# Shaping a minibinder against an Exiguobacterium PTS EIIA protein

The target, a PTS EIIA type-2 domain-containing protein from Exiguobacterium (possibly just one domain of it): MYRFITEWMDTNLMWVTEQPTFDLAVQAIGLELEGRGIVNDTFTRVVTEQERTIPSGVTDVAVPVAVVDVPIHVSKQDGITLLHLNQPFVMQTIAGESIRAEAIFFITATTEAKQSALHKLMDDLLMDDETLQALVHVQSRTGLYHLQTMDLKAFSY

The starting design, a 65-residue minibinder: MDDEDYKAYLYYRKLYEYYKRKLKRAIEAGGSEKKIKFYKSRALYYKAKADFYKKKFKEEKKKRQ

The two are predicted to dock like this:
């Protein structure tokens, strides 16, 4: 499972945002993801509209987070982008519960098979309390490197 | 164009069914309350996404009439 974190760092993005709201944070990360060819130019509009109707907050996990599925037709590359929040965002779950999200995960996938595989990995992460806490609370690339090298046995395959 | 919304609907319906199966198996196996609640929440989320794209597709179809 530290192999998961290692593969995460090699194939996925980790960012910190100073933006104060979900919509502004999505605008900012959307420019970056679009510029890297990870999403097309509809990302910000689609994700913002989607969140207003289908809130992405997740509860009953070690750290409250949001998990945003990017539609396949918006995705240009497979992966998971983790956006660390400088301050927690007040967000909702689909059940109408308010949470103070500490991070946002964006899942991009170009095919149903890839998206299904990334969901299974995301489920494993969300249900692993120690790894979720470590990943969400890392505040620097140095901290992430340290986490990556400390415990190569943290996850089971 | 409109095929994209219908494809999204079909995809999210499959995810809804996937999480319903995970929920059913977790209940049958006597899984923890945390695991059961998690899969229930994910199933509800993907049902909502499927319903959203279904509605969007139907609205676009009406515009063509």
């Amino acid at each position: 499972m530290y192999r998961f974190i290692t593969e995460w760092m090699d194939t996925n993005l980790m960012w910190v945002t100073e933006q104060p709201t979900f919509d502004l944070a999505v605008q900012a990360i959307g420019l970056e993801l679009e510029g890297r060819g990870i999403v097309n130019d509809t990302f910000t509009r689609v994700v913002t509209e989607q969140e207003r109707t289908i809130p992405s907050g997740v509860t009953d996990v070690a750290v409250p987070v949001a998990v945003v599925d990017v539609p396949i037709h918006v995705s240009k590359q497979d992966g998971i982008t983790l956006l660390h929040l400088n301050q927690p965002f007040v967000m909702q779950t689909i059940a109408g519960e308010s949470i103070r999200a500490e991070a946002i995960f964006f899942i991009t996938a170009t095919t149903e098979a890839k998206q299904s595989a990334l969901h299974k990995l995301m489920d494993d992460l969300l249900m692993d309390d120690e790894t979720l806490q470590a990943l969400v609370h890392v505040q620097s690339r140095t901290g992430l490197y340290h986490l990556q090298t400390m415990d190569l046995k943290a996850f089971s395959y | 164009m409109d095929d994209e919304d219908y494809k999204a609907y079909l995809y999210y319906r499959k995810l809804y069914e996937y999480y319903k199966r995970k929920l059913k198996r977790a209940i049958e196996a006597g899984g923890s309350e945390k695991k059961i609640k998690f899969y229930k929440s994910r199933a509800l989320y993907y049902k909502a996404k499927a319903d959203f794209y279904k509605k969007k597709f139907k609205e676009e179809k009406k515009k063509r009439q």

The binder lays two helices across a mixed surface. Helix 1 follows the target helix bearing E112, Q115, H119, K120 and D123. Helix 2 runs from target D60, L126 and M127, past the hydrophobic loop residues I94 and I54, to D69 and Q50. All structures and binding outcomes here come from computer prediction, and none was measured in an experiment.

## The two helices and the I54 loop

Trial 1 is Y11N/F52Y. In helix 1, Y11 rests on target E112 and Q115 and hydrogen-bonds to the latter; in helix 2, F52 lies against target T53 and I54. The calculation strongly favors the pair, and both mutations are carried forward. N11 touches only E112 and Y52 only I54, but binder Y12 now hydrogen-bonds to target D69, and L15 reaches target Q115. A smaller residue at 11 may let helix 1 settle better, though neither mutation is tested alone.

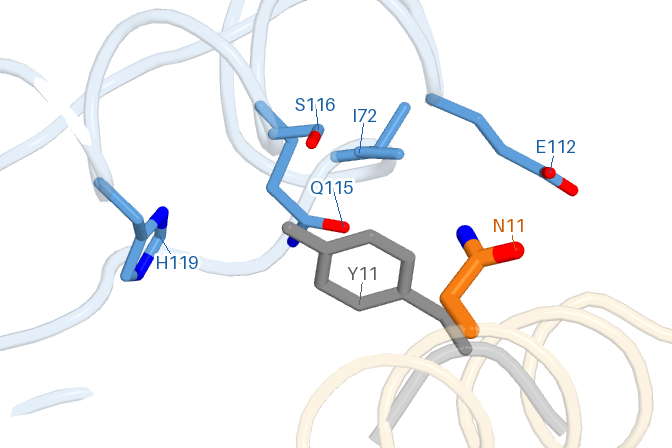
Y11N near target E112 and Q115, with the old side chain gray, the new one orange and target residues blue. Only one of the repeated predictions is pictured each time, with dashes for its possible hydrogen bonds; a bond that most other predictions lack is treated as absent in the text.

Trial 2, Y39W/L44F/Y45I, alters helix 2. Y39 grazes target D123 and M127, and L44 touches target I94. Y45 lies across target I54, P55, S56 and D69, hydrogen-bonding to the D69 backbone. Against the best design so far, the predicted effect is large and negative. W39 packs more fully and F44 keeps I94, but I45 touches only I94. A short, branched side chain probably cannot fill the tyrosine's place.

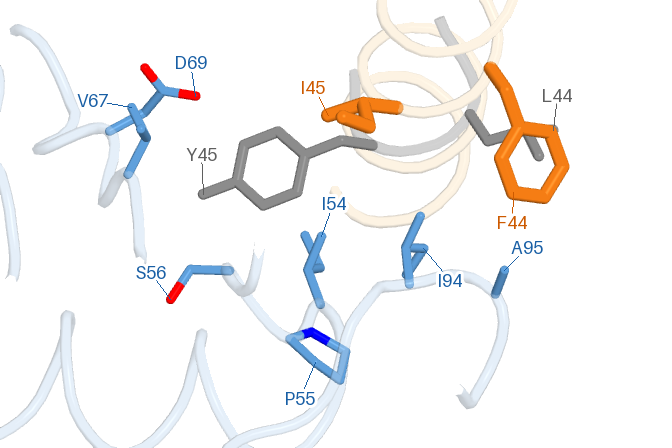
Y45I and L44F beside target I54, D69 and I94.

Trial 3 makes Y19K/Y45H. Y19, in helix 1, leans on target D123 and hydrogen-bonds to it, while Y45 covers the target's I54 loop. This combination is strongly disfavored. K19 forms a salt bridge with D123, but H45 only brushes its neighbors. Histidine keeps a ring, yet seems too short to span the loop and reach the D69 backbone.

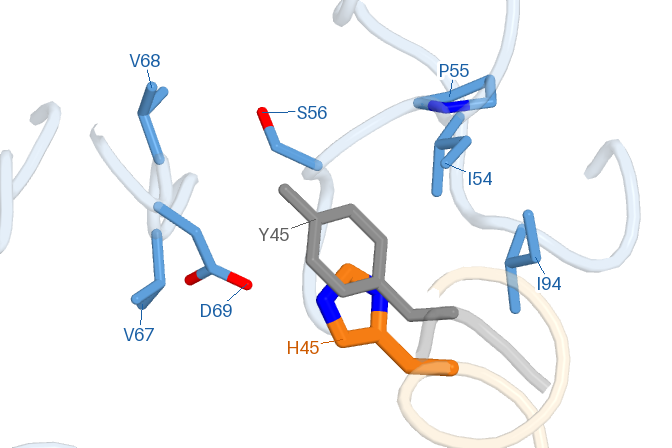
Y45H among target I54, P55 and D69.

Trial 4 is K14M/K34R/Y52R. K14 forms a salt bridge with target E112, K34 touches target D60 and pairs with D129, and Y52 sits on target I54. The prediction is essentially unchanged, and the mutations are not kept. M14 loses its salt bridge, while R34 and R52 keep their contacts and add hydrogen bonds to the D60 backbone and T53, respectively. These positions may be tolerant, or gains and losses may cancel.

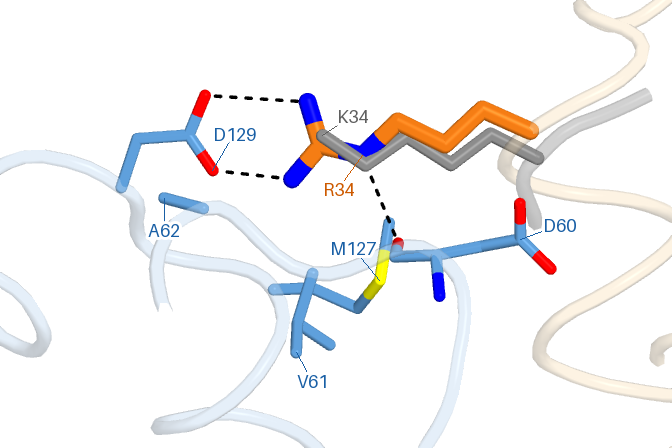
K34R near target D60 and D129.

In trial 5, Y9H/Y45K/K63A, Y9 and K63 have no lasting target contact, whereas Y45 spans the target's I54 loop and D69. The calculation disfavors the set. H9 and A63 remain out of contact. K45 makes a salt bridge with D69, hydrogen-bonds to the target's V67 backbone and touches I94, but leaves I54, P55 and S56. As the only mutation at the interface, Y45K is the likeliest cause: a charge pair apparently cannot replace the ring's broad packing.

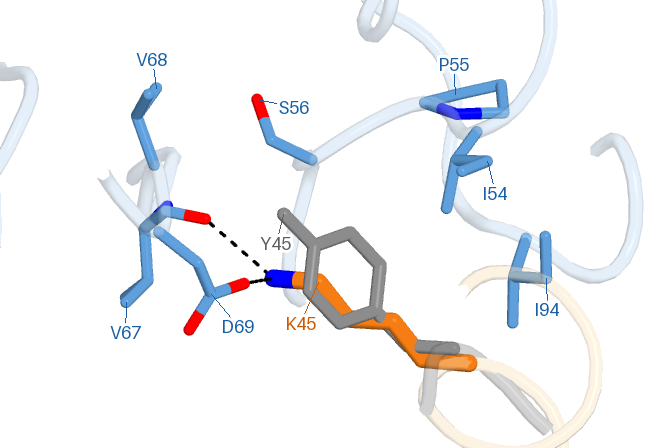
Y45K with target I54, V67, D69 and I94.

Trial 6 tries N11S/Y12H/Y45R. N11 touches target E112, Y12 packs against and hydrogen-bonds to target D69, and Y45 meets D69 from the other helix. The predicted effect is strongly negative. S11 keeps E112, but H12 loses D69. R45 pairs with D69 and bonds to the V67 backbone without covering the loop. Removing two tyrosines around the same aspartate plausibly compounds the damage.

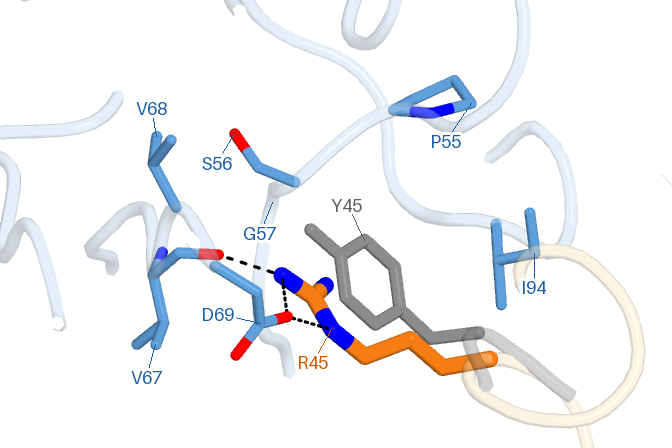
Y45R with target P55, V67 and D69.

## Around D123, D69 and I94

Trial 7 is E4T/F38Y/S41N. E4 touches target H73, F38 nestles among target V58, V61, D123, L126 and M127, and S41 hardly reaches target I94. The calculation favors this trio, which joins Y11N/F52Y in the best design so far. T4 keeps H73, N41 packs on I94, and Y38 retains most of the pocket while hydrogen-bonding to D123. Tyrosine suits a greasy pocket with an acidic rim, although the credit cannot be divided among the three.

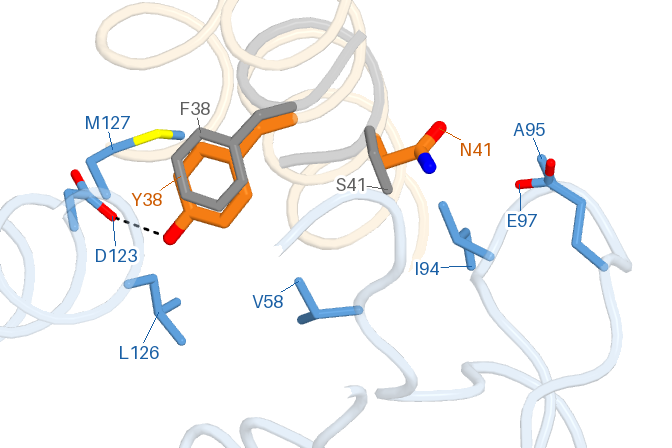
F38Y and S41N near target V58, I94, D123 and M127.

Trial 8, K37L/K49Y, replaces two helix 2 lysines. K37 forms salt bridges with target D60 and E97. K49 lies along target Q50 and I54, hydrogen-bonds to Q50 and the D69 backbone, and pairs with D69's charge. The predicted effect is negative. L37 still touches D60 and Y49 keeps the hydrogen bonds, but the salt bridges vanish. These acidic patches probably prefer a positive partner.

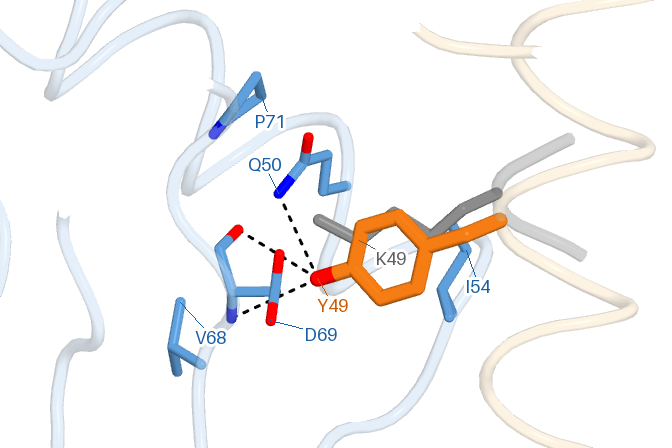
K49Y between target Q50, I54 and D69.

Trial 9 makes Y12F/K37R, where Y12 hydrogen-bonds to target D69 and K37 bridges target D60 and E97. Both substitutions are conservative, and together they are disfavored. F12 packs on D69 but has no hydroxyl to bond with, and R37 pairs with D60 alone. Either lost polar link could account for the result.

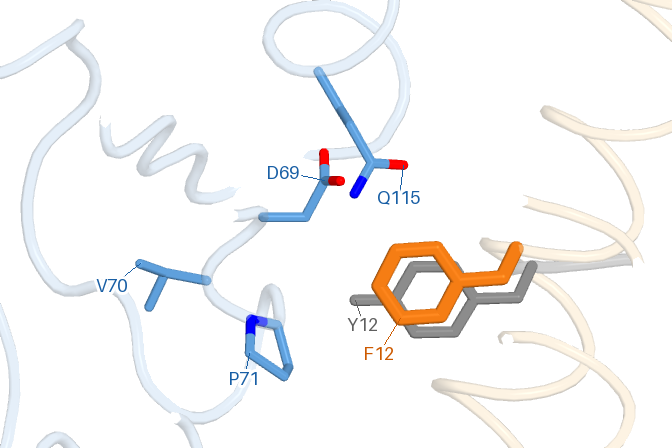
Y12F near target D69 and Q115.

In trial 10, L15I/N41D, the old residues rest on target Q115 and I94, respectively. The calculation is indifferent, so the best design so far stands. Both replacements keep those contacts. D41 brings a negative charge near target E97, and binder K37 loses its salt bridge to D60, with no evident net cost.

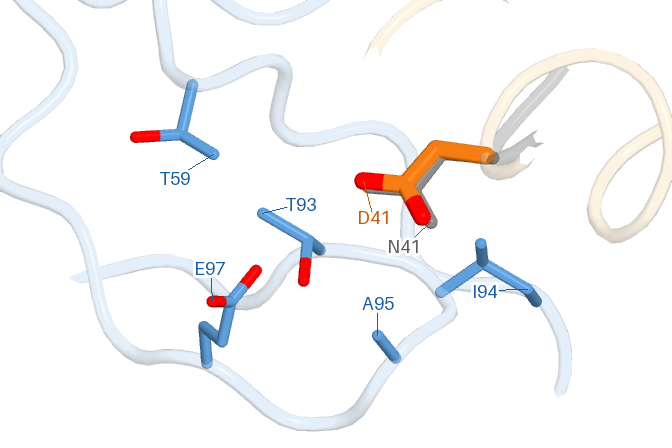
N41D beside target I94 and E97.

Trial 11 is Y19W/L44I. Y19 hydrogen-bonds to target D123, and L44 packs against target I94. A large negative effect is predicted. W19 touches K120 and D123 without the hydrogen bond, and I44 keeps I94, while binder Y45 slips off target P55 and S56. The lost bond or the shifted packing may be responsible.

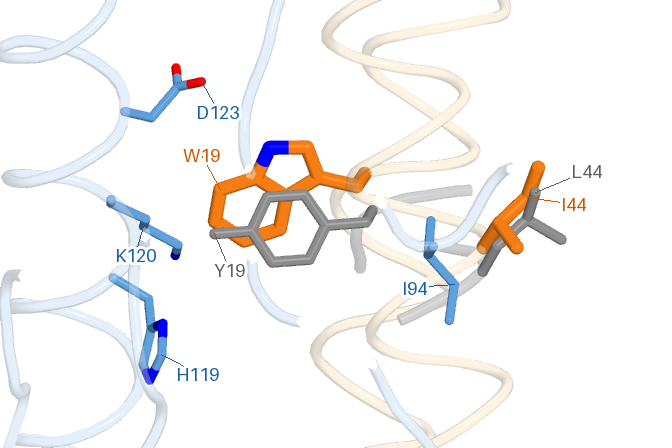
Y19W and L44I with target K120, D123 and I94.

## The Q50 edge and the central contacts

Trial 12, Y52G/Y53L, changes neighboring tyrosines in helix 2. Y52 lies on target Q50 and I54 and hydrogen-bonds to E49; Y53 bonds to target Q50 and touches H73. The calculation strongly disfavors the change. Neither new residue holds any lasting contact. This edge of the interface is stripped bare, and glycine may also destabilize the helix.

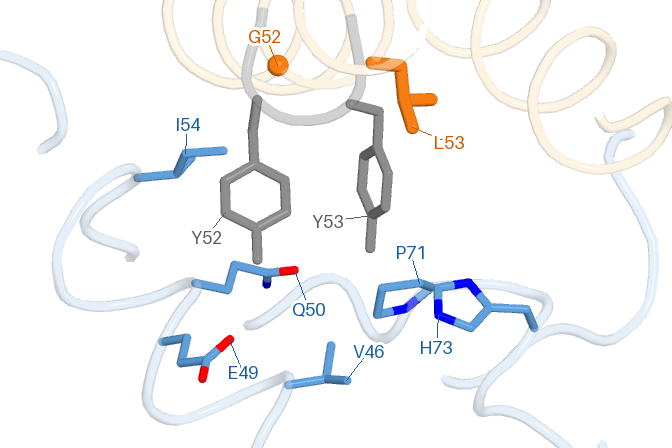
Y53L and Y52G facing target E49, Q50, I54 and H73.

Trial 13 combines Y19K/K37R/Y46E. Y19 bonds to target D123, K37 pairs with target D60 and E97, and Y46 packs on target D69 and H119, hydrogen-bonding to the histidine. Here the predicted effect is negative. K19 gains a salt bridge to D123, R37 loses E97, and E46 keeps its hydrogen bond but not the packing. Again, charged residues seem poor substitutes for tyrosine rings, though R37 may share the blame.

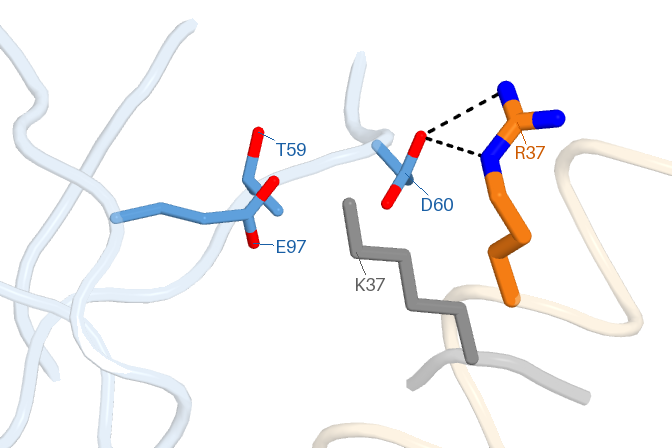
K37R near target D60 and E97.

Trial 14 is Y12Q/L15R/K49E. Y12 and K49 both engage target D69, and L15 rests on target Q115. The set is heavily disfavored. Q12 turns to Q115, R15 hydrogen-bonds to Q115 and S116, and E49 puts a negative charge beside D69. Binder Y45 also loses its bond to the D69 backbone. The disruption around that aspartate probably outweighs the new bonds.

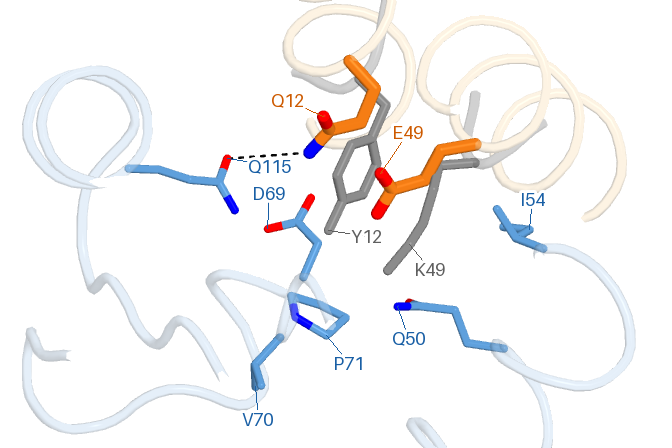
K49E and Y12Q around target Q50, D69 and Q115.

Trial 15 makes Y12A/Y18F in helix 1. Y12 holds target D69, while Y18 only skims target K120 and D123. The predicted effect on binding is negative. F18 packs on K120, but A12 loses touch with the target. As with histidine, phenylalanine and glutamine at 12, the bond to D69 disappears, suggesting that it matters.

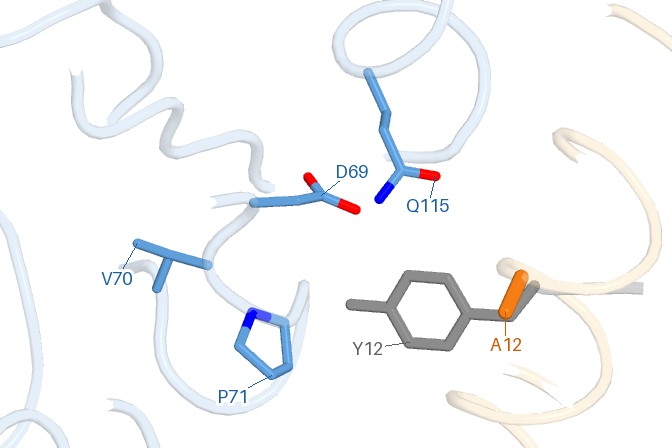
Y12A opposite target D69 and P71.

In trial 16, K14D/Y45M/A48K, K14 pairs with target E112, Y45 covers the target's I54 loop, and A48 touches I54. The calculation disfavors this by a wide margin. D14 makes no lasting contact, and M45 and K48 both pack on target I94 instead of the loop. Hydrophobic character alone appears insufficient at 45, though the other mutations may contribute.

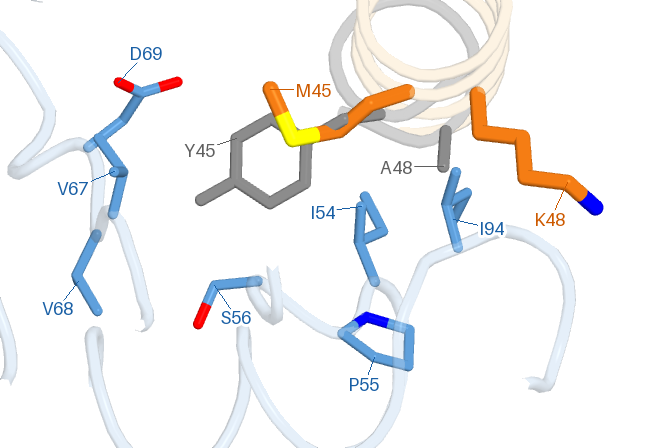
Y45M and A48K near target I54, D69 and I94.

Trial 17 is K14R/Y52F. K14 forms its salt bridge with target E112, and Y52 bonds to target E49 while lying on Q50 and I54. The predicted effect is neutral, and neither mutation is adopted. R14 keeps the bridge and adds hydrogen bonds to Q115 and S116; F52 keeps the packing without the bond. The hydroxyl at 52 looks dispensable, hinting that Y11N mattered more in trial 1.

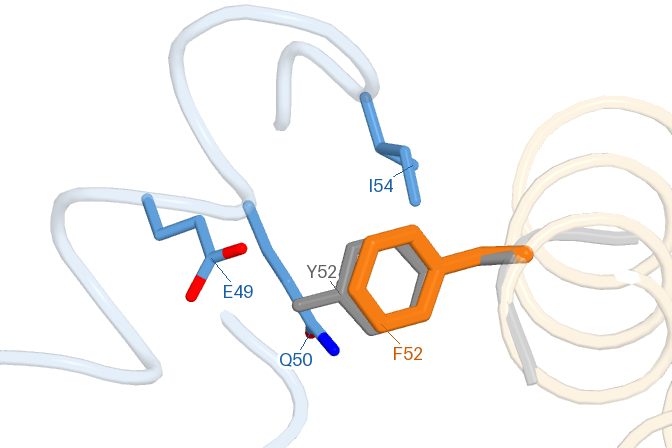
Y52F against target E49, Q50 and I54.

Trial 18, Y19K/Y45K, replaces the tyrosines that meet target D123 and the I54 loop with D69. The pair is disfavored by the calculation. Each lysine forms a salt bridge with its nearby aspartate, yet the loop packing is lost and binder Y12 lets go of D69. Salt bridges must pay for stripping water from both charges, which may be why they fail to compensate here.

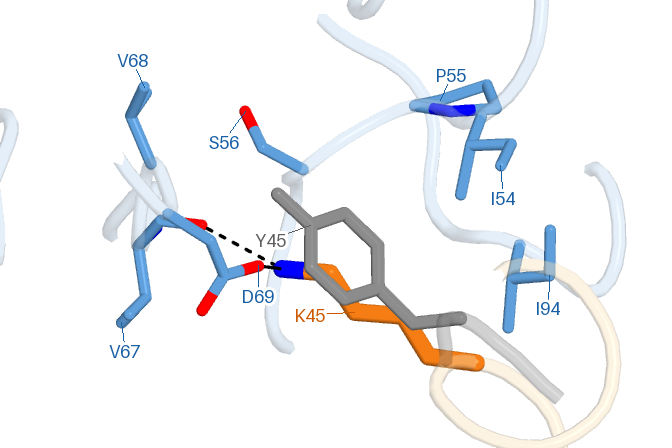
Y45K near target I54, V67 and D69.

Trial 19 is K34A/L44K/Y53G. K34 touches target D60, L44 rests on target I94, and Y53 meets target Q50 and H73. The predicted effect is negative. A34 scarcely reaches D60, K44 still touches I94, and G53 contacts nothing. Losing the tyrosine is a plausible cause, as is placing a charge beside hydrophobic I94.

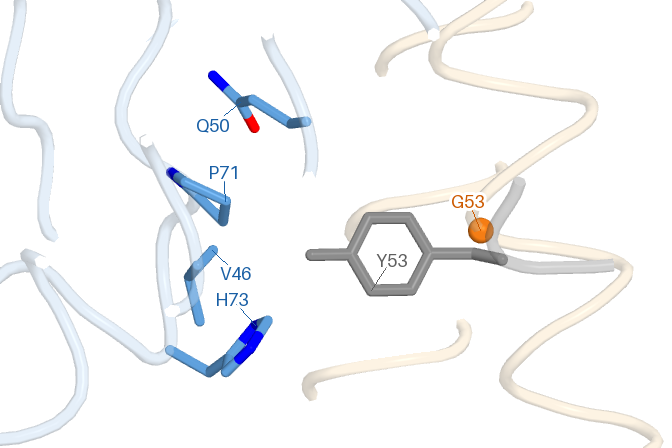
Y53G opposite target Q50 and H73.

## The whole interface

The best design overall comes from trial 7 and carries E4T/Y11N/F38Y/S41N/F52Y. The calculation favors it strongly over the start and is confident in its interface.

Its sequence: MDDTDYKAYLNYRKLYEYYKRKLKRAIEAGGSEKKIKYYKNRALYYKAKADYYKKKFKEEKKKRQ

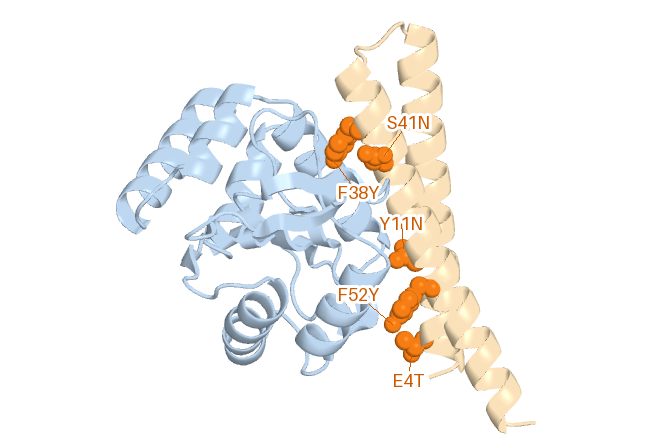
The final complex, with the target pale blue, the binder pale orange and side chains that differ from the start as orange spheres.

The predictions favor a binder that meets this target with tyrosines, which both pack and hydrogen-bond. Y45 is the best supported, covering target I54, P55 and S56 and bonding to the D69 backbone. Y12 engages target D69, Y19 and Y38 engage D123, Y46 meets H119, and Y53 meets Q50. Because mutations always came in groups, each assignment remains an inference.

Lysines are favored at 37, facing target D60 and E97, and at 49, facing D69. The best design also has a compact asparagine at 11 and leucine at 44, against target I94. Positions 14, 15, 34, 41 and 52 appear to allow some variation, with 52 accepting phenylalanine or arginine as long-reaching partners for I54.

The predictions argue against trading the central tyrosines for salt bridges, removing the hydroxyl at 12, placing an acid at 49 beside target D69, or shrinking 52 and 53 until they no longer reach the target's Q50 edge.